# Interface mutations in an antibody Fv modelled against epoxyqueuosine reductase

The target was epoxyqueuosine reductase from Chloroflexota, possibly a single domain of it.

Target sequence: MKRAKRGGYLRNVAVALGNSGEPAAVRVLQGALESDPEPLVRGHSAWALGKLGTAESRRALDSALYKEKDPQVLAEIQSAFKIR

Starting Fv, numbered sequentially along each chain: VH: DVQLQESGPSLVKPSQTLSLTCSVTGDPVSRDVWSWIRKFPGNRLEYMGYVHPSGVTLYNPSLKSRISITRDTSKNQYYLDLNSVTTEDTATYYCANLDPQYWGQGTLVTVSA VL: DIVLTQSPATLSVTPGNSVSLSCRASQSIGDMLHWYQQKSHESPRLLIKFADELVSGIPSRFSGSGSGTDFTLSINSVETEDFGMYFCQQRDSLPPTFGGGTKLEIK

Structure prediction before any mutation:
Amino acid sequence: MKRAKRGGYLRNVAVALGNSGEPAAVRVLQGALESDPEPLVRGHSAWALGKLGTAESRRALDSALYKEKDPQVLAEIQSAFKIR
Amino acid sequence: DVQLQESGPSLVKPSQTLSLTCSVTGDPVSRDVWSWIRKFPGNRLEYMGYVHPSGVTLYNPSLKSRISITRDTSKNQYYLDLNSVTTEDTATYYCANLDPQYWGQGTLVTVSA
Amino acid sequence: DIVLTQSPATLSVTPGNSVSLSCRASQSIGDMLHWYQQKSHESPRLLIKFADELVSGIPSRFSGSGSGTDFTLSINSVETEDFGMYFCQQRDSLPPTFGGGTKLEIK
């Protein structure tokens, strides 16, 4: 999948899940953060979780500190803790 | 079982660098987030910082550029360097993982002339 | 930085009685709070994650509650091995920070 198309994918997911409720958005973004093969997708997911700012989002970011191995994604996760 | 053991000097003079080693057994140092935490006289705990498996670090802003946390995966160890110490750095130093769930036994370091 | 204020500083209790320890955050931290116990001459031990999740292997007489700014650690029917220091830790902002601790001692 092209980089620009996956970025558009994340934006579209956020809009659609905004219409369906926060819990569903958090679960989709957490799944992407934990498992998506592309670092850009994982990094965008971390940013989006930081913006949502719910308790479940903050737990997902905390858990990802242990799992993430890509330095750029990890920097995104750390930065997401500063978004309030 | 994961076990952590601090080692290093128990006495450091002011203005010197405090250097500690944490030896990790039961888990590769490359697999977890490893931190240093200290407890001051009077029981106040301070999270000093961590090093992630990727090499990314996070340091407590209160320690600014004085702190460095590094690792050596071939020895299964990670390290604390704290520069320019003063008597206010006298504390028990613990190595630990991120939460932390695993803690070392702690080593008292006294900064005194 | 997020400041955690624990009270009381010292709590004296007769074994068999129940106690509650307070931790108050300077701003809302959701449920991003852990509780630790440190007995004399030992390293800290994680008791509770995320305000109310009991860690595997920790006795069920320990429980946690609260969210936002006010959190409580409860010990139902205190046992002699429970005496020591108790610390709360926030994980909502990095680096994590700790409260000043409550000393639980025998009455």
């Amino acid at each position: 999948m092209k980089r620009a198309k996956r970025g558009g994918y994340l934006r579209n997911v956020a809009v659609a899940l905004g219409n369906s409720g926060e819990p569903a958005a958090v679960r989709v973004l957490q799944g992407a953060l934990e498992s998506d093969p592309e670092p850009l997708v994982r990094g965008h997911s971390a940013w989006a979780l930081g913006k949502l700012g719910t308790a479940e989002s903050r737990r997902a970011l905390d858990s990802a500190l242990y799992k993430e191995k890509d330095p750029q994604v990890l920097a995104e996760i750390q930065s997401a803790f500063k978004i309030r | 079982d994961v076990q952590l053991q601090e080692s290093g000097p128990s006495l450091v003079k002011p203005s010197q660098t405090l250097s500690l080693t944490c030896s990790v057994t039961g888990d590769p140092v490359s697999r977890d987030v490893w931190s240093w935490i200290r407890k001051f006289p009077g029981n106040r705990l301070e999270y000093m910082g961590y090093v992630h498996p990727s090499g990314v670090t996070l340091y407590n802003p209160s320690l600014k550029s004085r702190i460095s946390i590094t690792r050596d995966t071939s020895k299964n160890q990670y390290y604390l360097d704290l520069n320019s110490v003063t008597t206010e750095d006298t504390a028990t130093y613990y190595c630990a993982n991120l939460d932390p769930q695993y803690w070392g036994q702690g080593t008292l370091v006294t900064v005194s002339a | 930085d997020i400041v955690l204020t624990q009270s009381p500083a010292t709590l004296s209790v007769t074994p068999g009685n129940s106690v509650s320890l307070s931790c108050r955050a300077s701003q809302s931290i959701g449920d991003m709070l852990h509780w630790y116990q440190q007995k004399s001459h030992e390293s800290p031990r994680l008791l509770i994650k995320f305000a109310d999740e009991l860690v595997s292997g920790i006795p069920s007489r320990f429980s946690g509650s609260g969210s936002g700014t006010d959190f409580t650690l409860s010990i139902n029917s205190v046992e002699t091995e429970d005496f020591g220091m108790y610390f709360c830790q926030q994980r909502d902002s990095l680096p994590p920070t700790f409260g000043g601790g409550t000393k639980l001692e025998i009455k």

All structures and binding effects described here were inferred by computation, not measured.

## Loops facing target Asp62 and Tyr66

The first variant combined VH D32S and D99L with VL F50W and L94F, and was expected to be a much weaker binder than the starting template. Originally, VH Asp32 and Asp99 both touched target Tyr66, VL Phe50 lay against target Arg59, and VL Leu94 met target Leu65, Gln78 and Phe81. The variant could not be placed reliably, leaving the responsible mutation unknown.

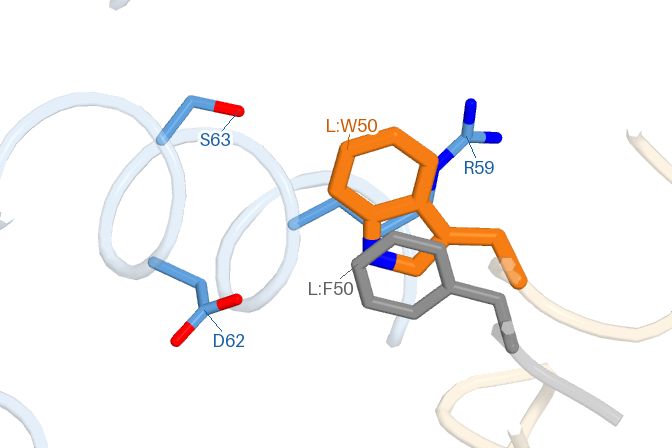
VL F50W is shown near target Arg59, Asp62 and Ser63, with the old side chain gray, the new one orange and target residues blue. These views use one predicted model apiece and draw its polar contacts as dashes; the description keeps to bonds found in a majority of the models.

With VL F50Y, R91H and D92L, the predicted effect was strongly negative. In the template's CDR-L3, Arg91 formed a salt bridge with target Asp62, and Asp92 paired with target Arg58 and Arg84. Mostly neutral histidine and nonpolar leucine would replace these charges poorly, but no dependable complex emerged to test that explanation.

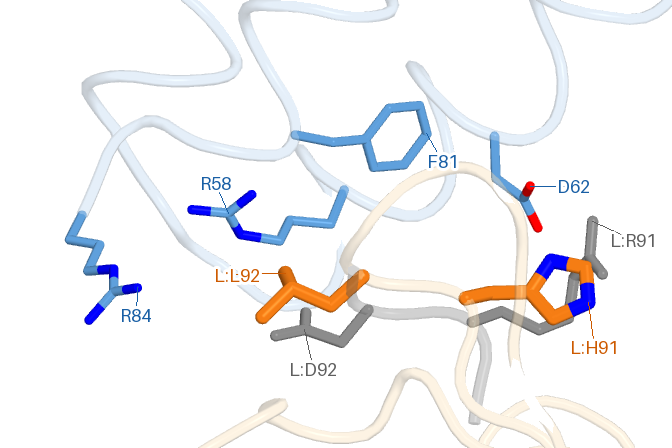
VL D92L and R91H are shown with target Arg58, Asp62, Phe81 and Arg84.

VH V33W alone made binding far less likely, by the model. This CDR-H1 valine had only grazed target Leu65 and Tyr66. The tryptophan variant had no convincing binding mode, suggesting too little room for an indole ring.

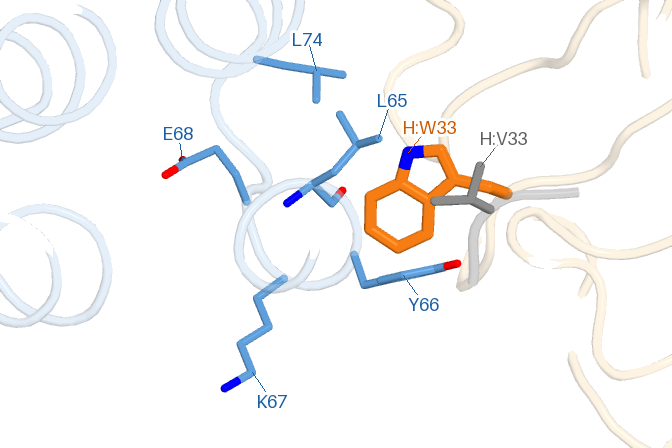
VH V33W is shown beside target Leu65, Tyr66, Lys67, Glu68 and Leu74.

## CDR-H2 and the light-chain contacts

The calculation favored VH P53L, S54T and D99G together with VL D92Y, and this variant became the template. VH Leu53 brushed target residues 65–69, where proline had made no steady contact, and VH Thr54 reached target Lys69 as well as Pro71. VH Gly99 gave up hydrogen bonds to target Tyr66 but removed a negative charge near target Asp62, plausibly relieving repulsion. VL Tyr92 traded the aspartate's salt bridges for packing against target Arg58, retaining the backbone hydrogen bond. Elsewhere, VL Arg91 gained a hydrogen bond to target Tyr66, and VH His52 lost one to the target Glu68 backbone. No single mutation could be credited.

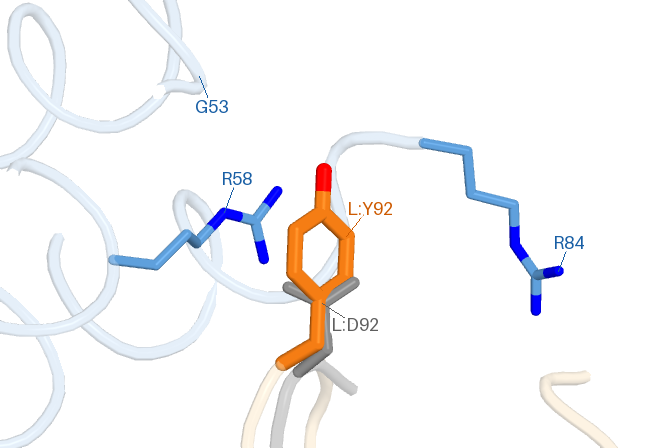
VL D92Y is shown with target Gly53, Arg58 and Arg84.

For VH Y50G, the predicted effect was negative. Glycine could not replace the tyrosine's hydrogen bond to target Gln78. Contacts from VL Arg91 to target Tyr66 and from VL Leu94 to target Leu65 also disappeared, so the ring may have supported neighboring CDR-L3.

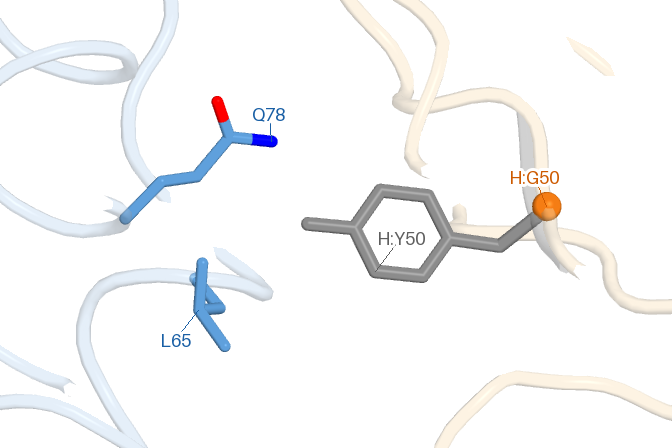
VH Y50G is shown near target Leu65 and Gln78.

A variant carrying VH H52T and T54N with VL M32E was strongly disfavored by the calculation. VH His52 had hydrogen-bonded to the target Leu65 backbone and touched target Leu74, while VH Thr54 met target Lys69 and Pro71. VL Met32 had rested against target Arg58 and Arg59. Glutamate might seem suited to those arginines, but would also lie near target Asp62. With no reliable placement, the cause remained open.

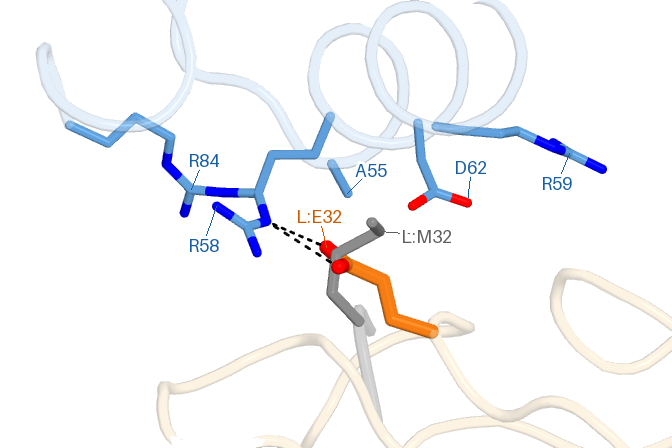
VL M32E is shown among target Ala55, Arg58, Arg59, Asp62 and Arg84.

VL G30N, D31S, F50L and E53L together were expected to give a much weaker binder. Although VL Gly30 had made no steady contact, the other mutations removed the Asp31 and Glu53 salt bridges to target Arg59 and the Phe50 ring beside it. Stripping away these partners may explain why the model found no trustworthy complex.

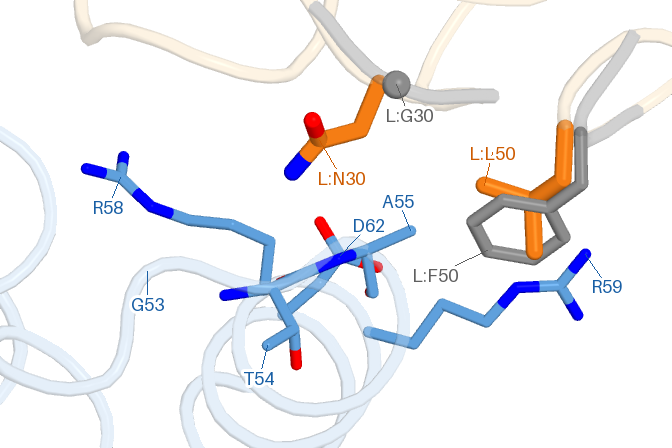
VL F50L and G30N are overlaid on the template's pose, with target Gly53, Thr54, Ala55, Arg58, Arg59 and Asp62.

VL L94M was less likely to bind, by the model. Leucine in this CDR-L3 position had spanned target Leu65, Gln78 and Phe81, whereas methionine retained only Phe81. Shape therefore appeared to matter as well as hydrophobicity.

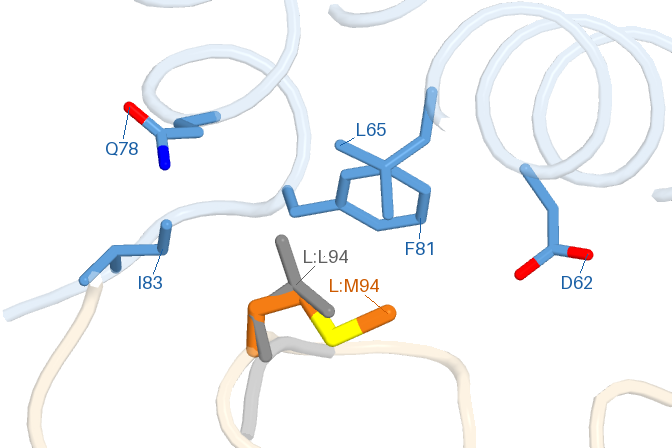
VL L94M is shown with target Asp62, Leu65, Gln78, Phe81 and Ile83.

## The rim of the interface

VH Q101D with VL G30L and S93T had a positive predicted effect, and all were carried into the template. In CDR-L1, Leu30 supplied a nonpolar surface against target Thr54 and Ala55, which glycine had not engaged. VH residue 101 stayed clear of the target, and VL residue 93 still only skimmed target Phe81. The leucine was the most plausible contributor, although it was not tested alone.

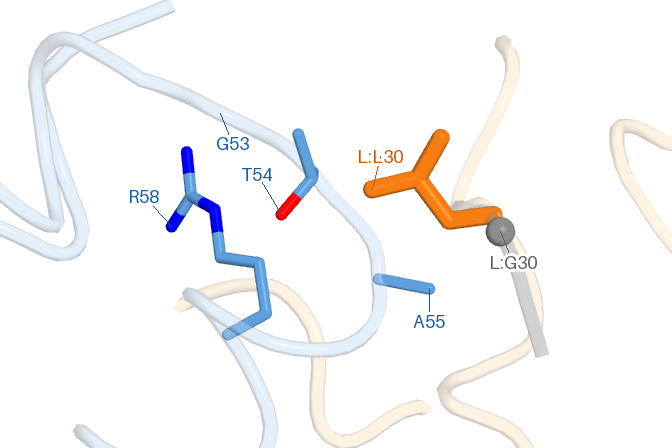
VL G30L is shown beside target Gly53, Thr54, Ala55 and Arg58.

The reversions VH G99D, VL L30G and VL T93S were expected to yield a weaker binder. VL Gly30 kept only a faint contact with target Ala55, and VL Ser93 made only glancing contacts. VH Asp99 regained packing and a backbone hydrogen bond with target Tyr66, while VH Leu53 lost its packing there. Lost nonpolar contact and the restored negative charge could each have contributed.

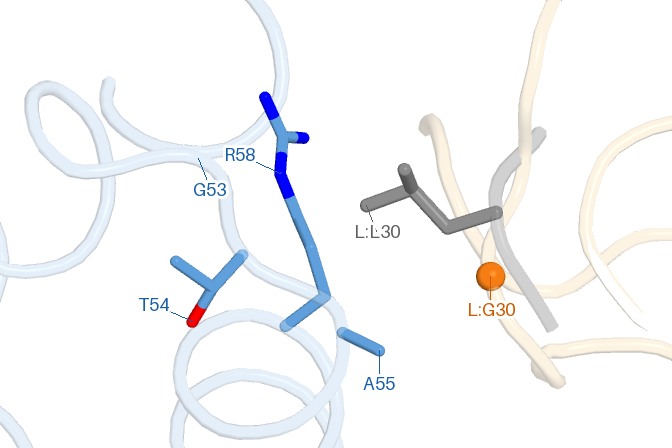
VL L30G is shown near target Gly53, Thr54, Ala55 and Arg58.

The calculation disfavored VH L53Y and G99L combined with VL R91K. VH Tyr53 hydrogen-bonded to the target Glu68 backbone but lost the leucine's contact with target Tyr66, to which VH Leu99 made a backbone hydrogen bond. VL Lys91 kept the salt bridge to target Asp62 without the arginine's bond to Tyr66. VH Thr54 shifted from target Pro71 to Leu74, and VL Leu94 lost target Leu65 and Gln78. The new hydrogen bonds apparently did not offset these changes.

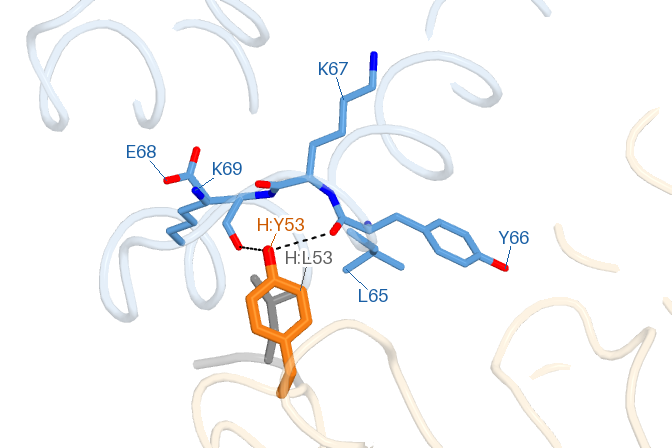
VH L53Y is shown with target Leu65, Tyr66, Lys67, Glu68 and Lys69.

VL P95V was more likely to bind, by the model, and entered the template. Neither residue made steady contact with the target, while packing of VH Leu53 with target Tyr66 and of VL Leu30 with target Thr54 was lost. The contacts did not explain the gain, though removing proline may have altered the shape of CDR-L3.

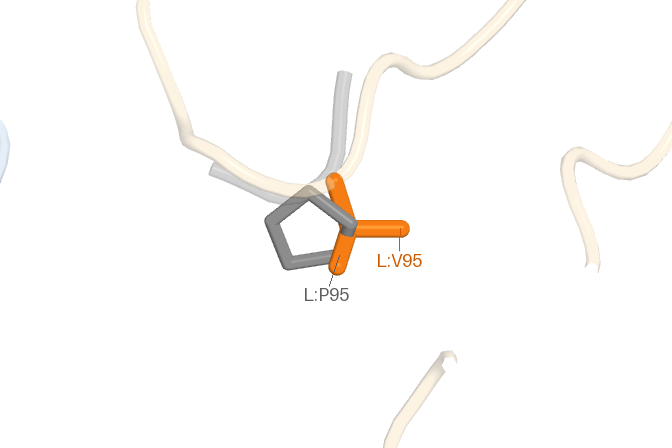
VL P95V is shown, with no target residue close enough to be drawn.

## Side chains along the target helices

For VH L58F and L98E with VL D52E, the predicted effect was about neutral, and the template was kept. VH Phe58 lay against target Leu74 and Gln78, extending the leucine's faint contact with Gln78. VH Glu98 retained target Tyr66 but lost Leu65, and VL Glu52 lost a marginal contact with target Arg59. VH Val33, His52 and Thr54 gained packing, whereas VH Tyr50 lost its hydrogen bond to target Gln78. Gains and losses may have cancelled.

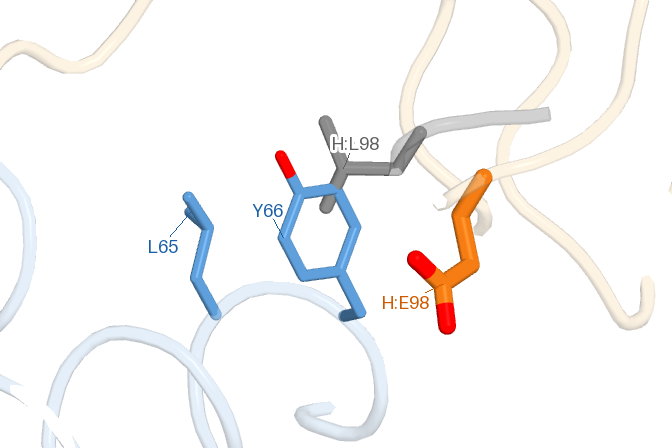
VH L98E is shown beside target Leu65 and Tyr66.

VL F50A was expected to be a weaker binder. Alanine scarcely reached target Arg59, and the salt bridge from neighboring VL Glu53 also vanished. The CDR-L2 ring probably both covered the arginine and held it near its acidic partner.

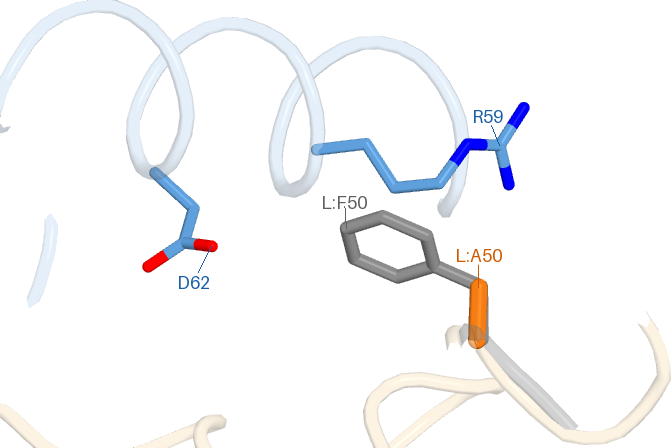
VL F50A is shown with target Arg59 and Asp62.

VH V33I, L53A and L98Y with VL L94F had a strongly negative predicted effect. VH Ile33 pressed more closely against target Leu65 and Tyr66, and VH Tyr98 added a hydrogen bond to target Asp62. VL Phe94 kept the leucine's contacts with target Gln78 and Phe81. However, VH Ala53 no longer reached the target, and VL Leu30 and Met32 lost target Arg58 and Asp62, respectively. The larger central side chains may have displaced the surrounding loops.

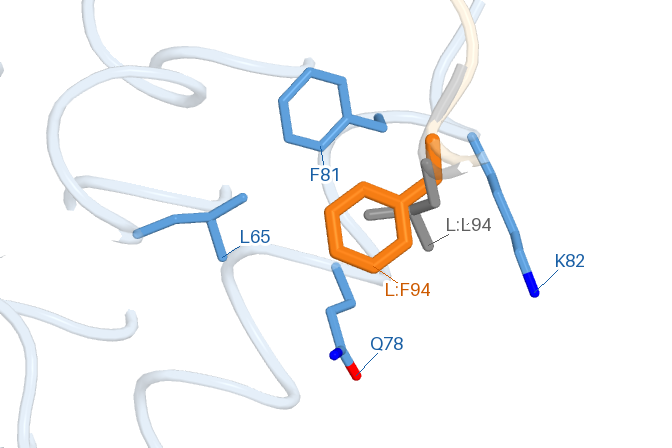
VL L94F is shown near target Leu65, Gln78, Phe81 and Lys82.

The combination of VH G99E with VL L30Q, Y92N and L94I was far less likely to bind, by the model. VH Glu99 added a hydrogen bond to target Tyr66, VL Gln30 bonded to the backbone of target Gly53 and Ala55, and VL Ile94 gained target Leu65. VL Asn92 exchanged packing against target Arg58 for another hydrogen bond, and VL residue 30 also lost Arg58. Uncovering this arginine or returning an acid near target Asp62 may have outweighed the polar contacts, which must compete with water.

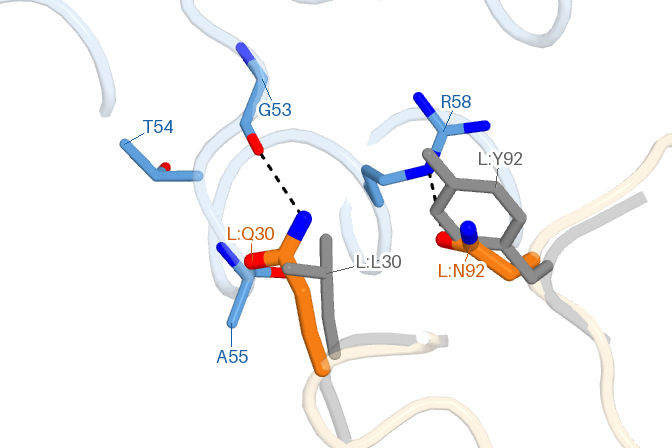
VL L30Q and Y92N are shown with target Gly53, Thr54, Ala55 and Arg58.

VL D31Q, F50Q, E53D and Y92P were together strongly disfavored by the calculation. Around target Arg59, these mutations neutralized one acid, shortened the other and removed the aromatic ring. Proline also replaced the VL Tyr92 ring beside target Arg58 and would constrain the backbone. No credible complex was obtained, so the individual effects were unresolved.

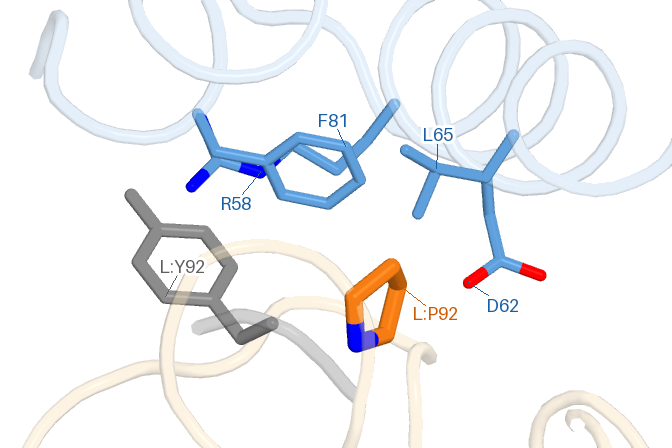
VL Y92P is overlaid on the template's pose, with target Arg58, Asp62, Leu65 and Phe81.

## The assembled interface

The best design carried VH P53L, S54T, D99G and Q101D with VL G30L, D92Y, S93T and P95V. It was expected to be a much stronger binder than the starting Fv, although its interface was predicted with only moderate confidence.

Final sequence: VH: DVQLQESGPSLVKPSQTLSLTCSVTGDPVSRDVWSWIRKFPGNRLEYMGYVHLTGVTLYNPSLKSRISITRDTSKNQYYLDLNSVTTEDTATYYCANLGPDYWGQGTLVTVSA VL: DIVLTQSPATLSVTPGNSVSLSCRASQSILDMLHWYQQKSHESPRLLIKFADELVSGIPSRFSGSGSGTDFTLSINSVETEDFGMYFCQQRYTLVPTFGGGTKLEIK

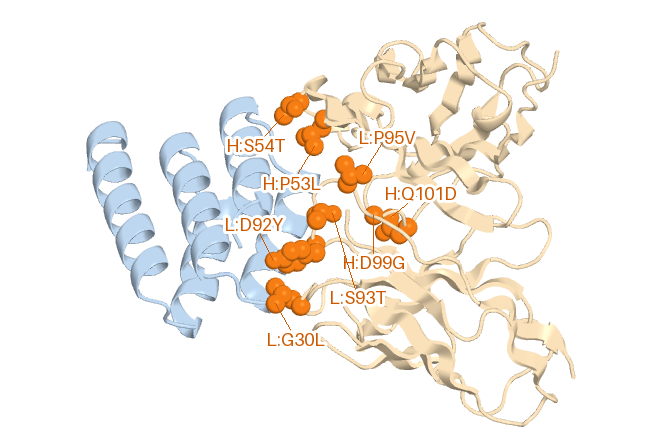
The final complex is shown with the target pale blue, the binder pale orange and side chains differing from the start as orange spheres.

The predictions favored surrounding target Arg59 with acids at VL 31 and 53, phenylalanine at VL 50 and methionine at VL 32, and pairing target Asp62 with VL Arg91. Near target Ala55 and Arg58, the preferred designs offered nonpolar or aromatic surface through VL Leu30 and Tyr92. Target Gln78 and Phe81 were best served by VL Leu94, with VH Tyr50 hydrogen-bonding to Gln78. Around target Leu65, Tyr66, Pro71 and Leu74, the favored arrangement used VH His52, Thr54, Val56 and Leu98, with glycine at VH 99. Valine was preferred to proline at VL 95 despite lacking direct contact.

The calculations argued against tryptophan at VH 33, removing either ring at position 50, and methionine at VL 94. Less directly, from combined mutations, they discouraged stripping the acids around target Arg59, restoring an acid at VH 99, and trading the packing around target Arg58 for hydrogen bonds.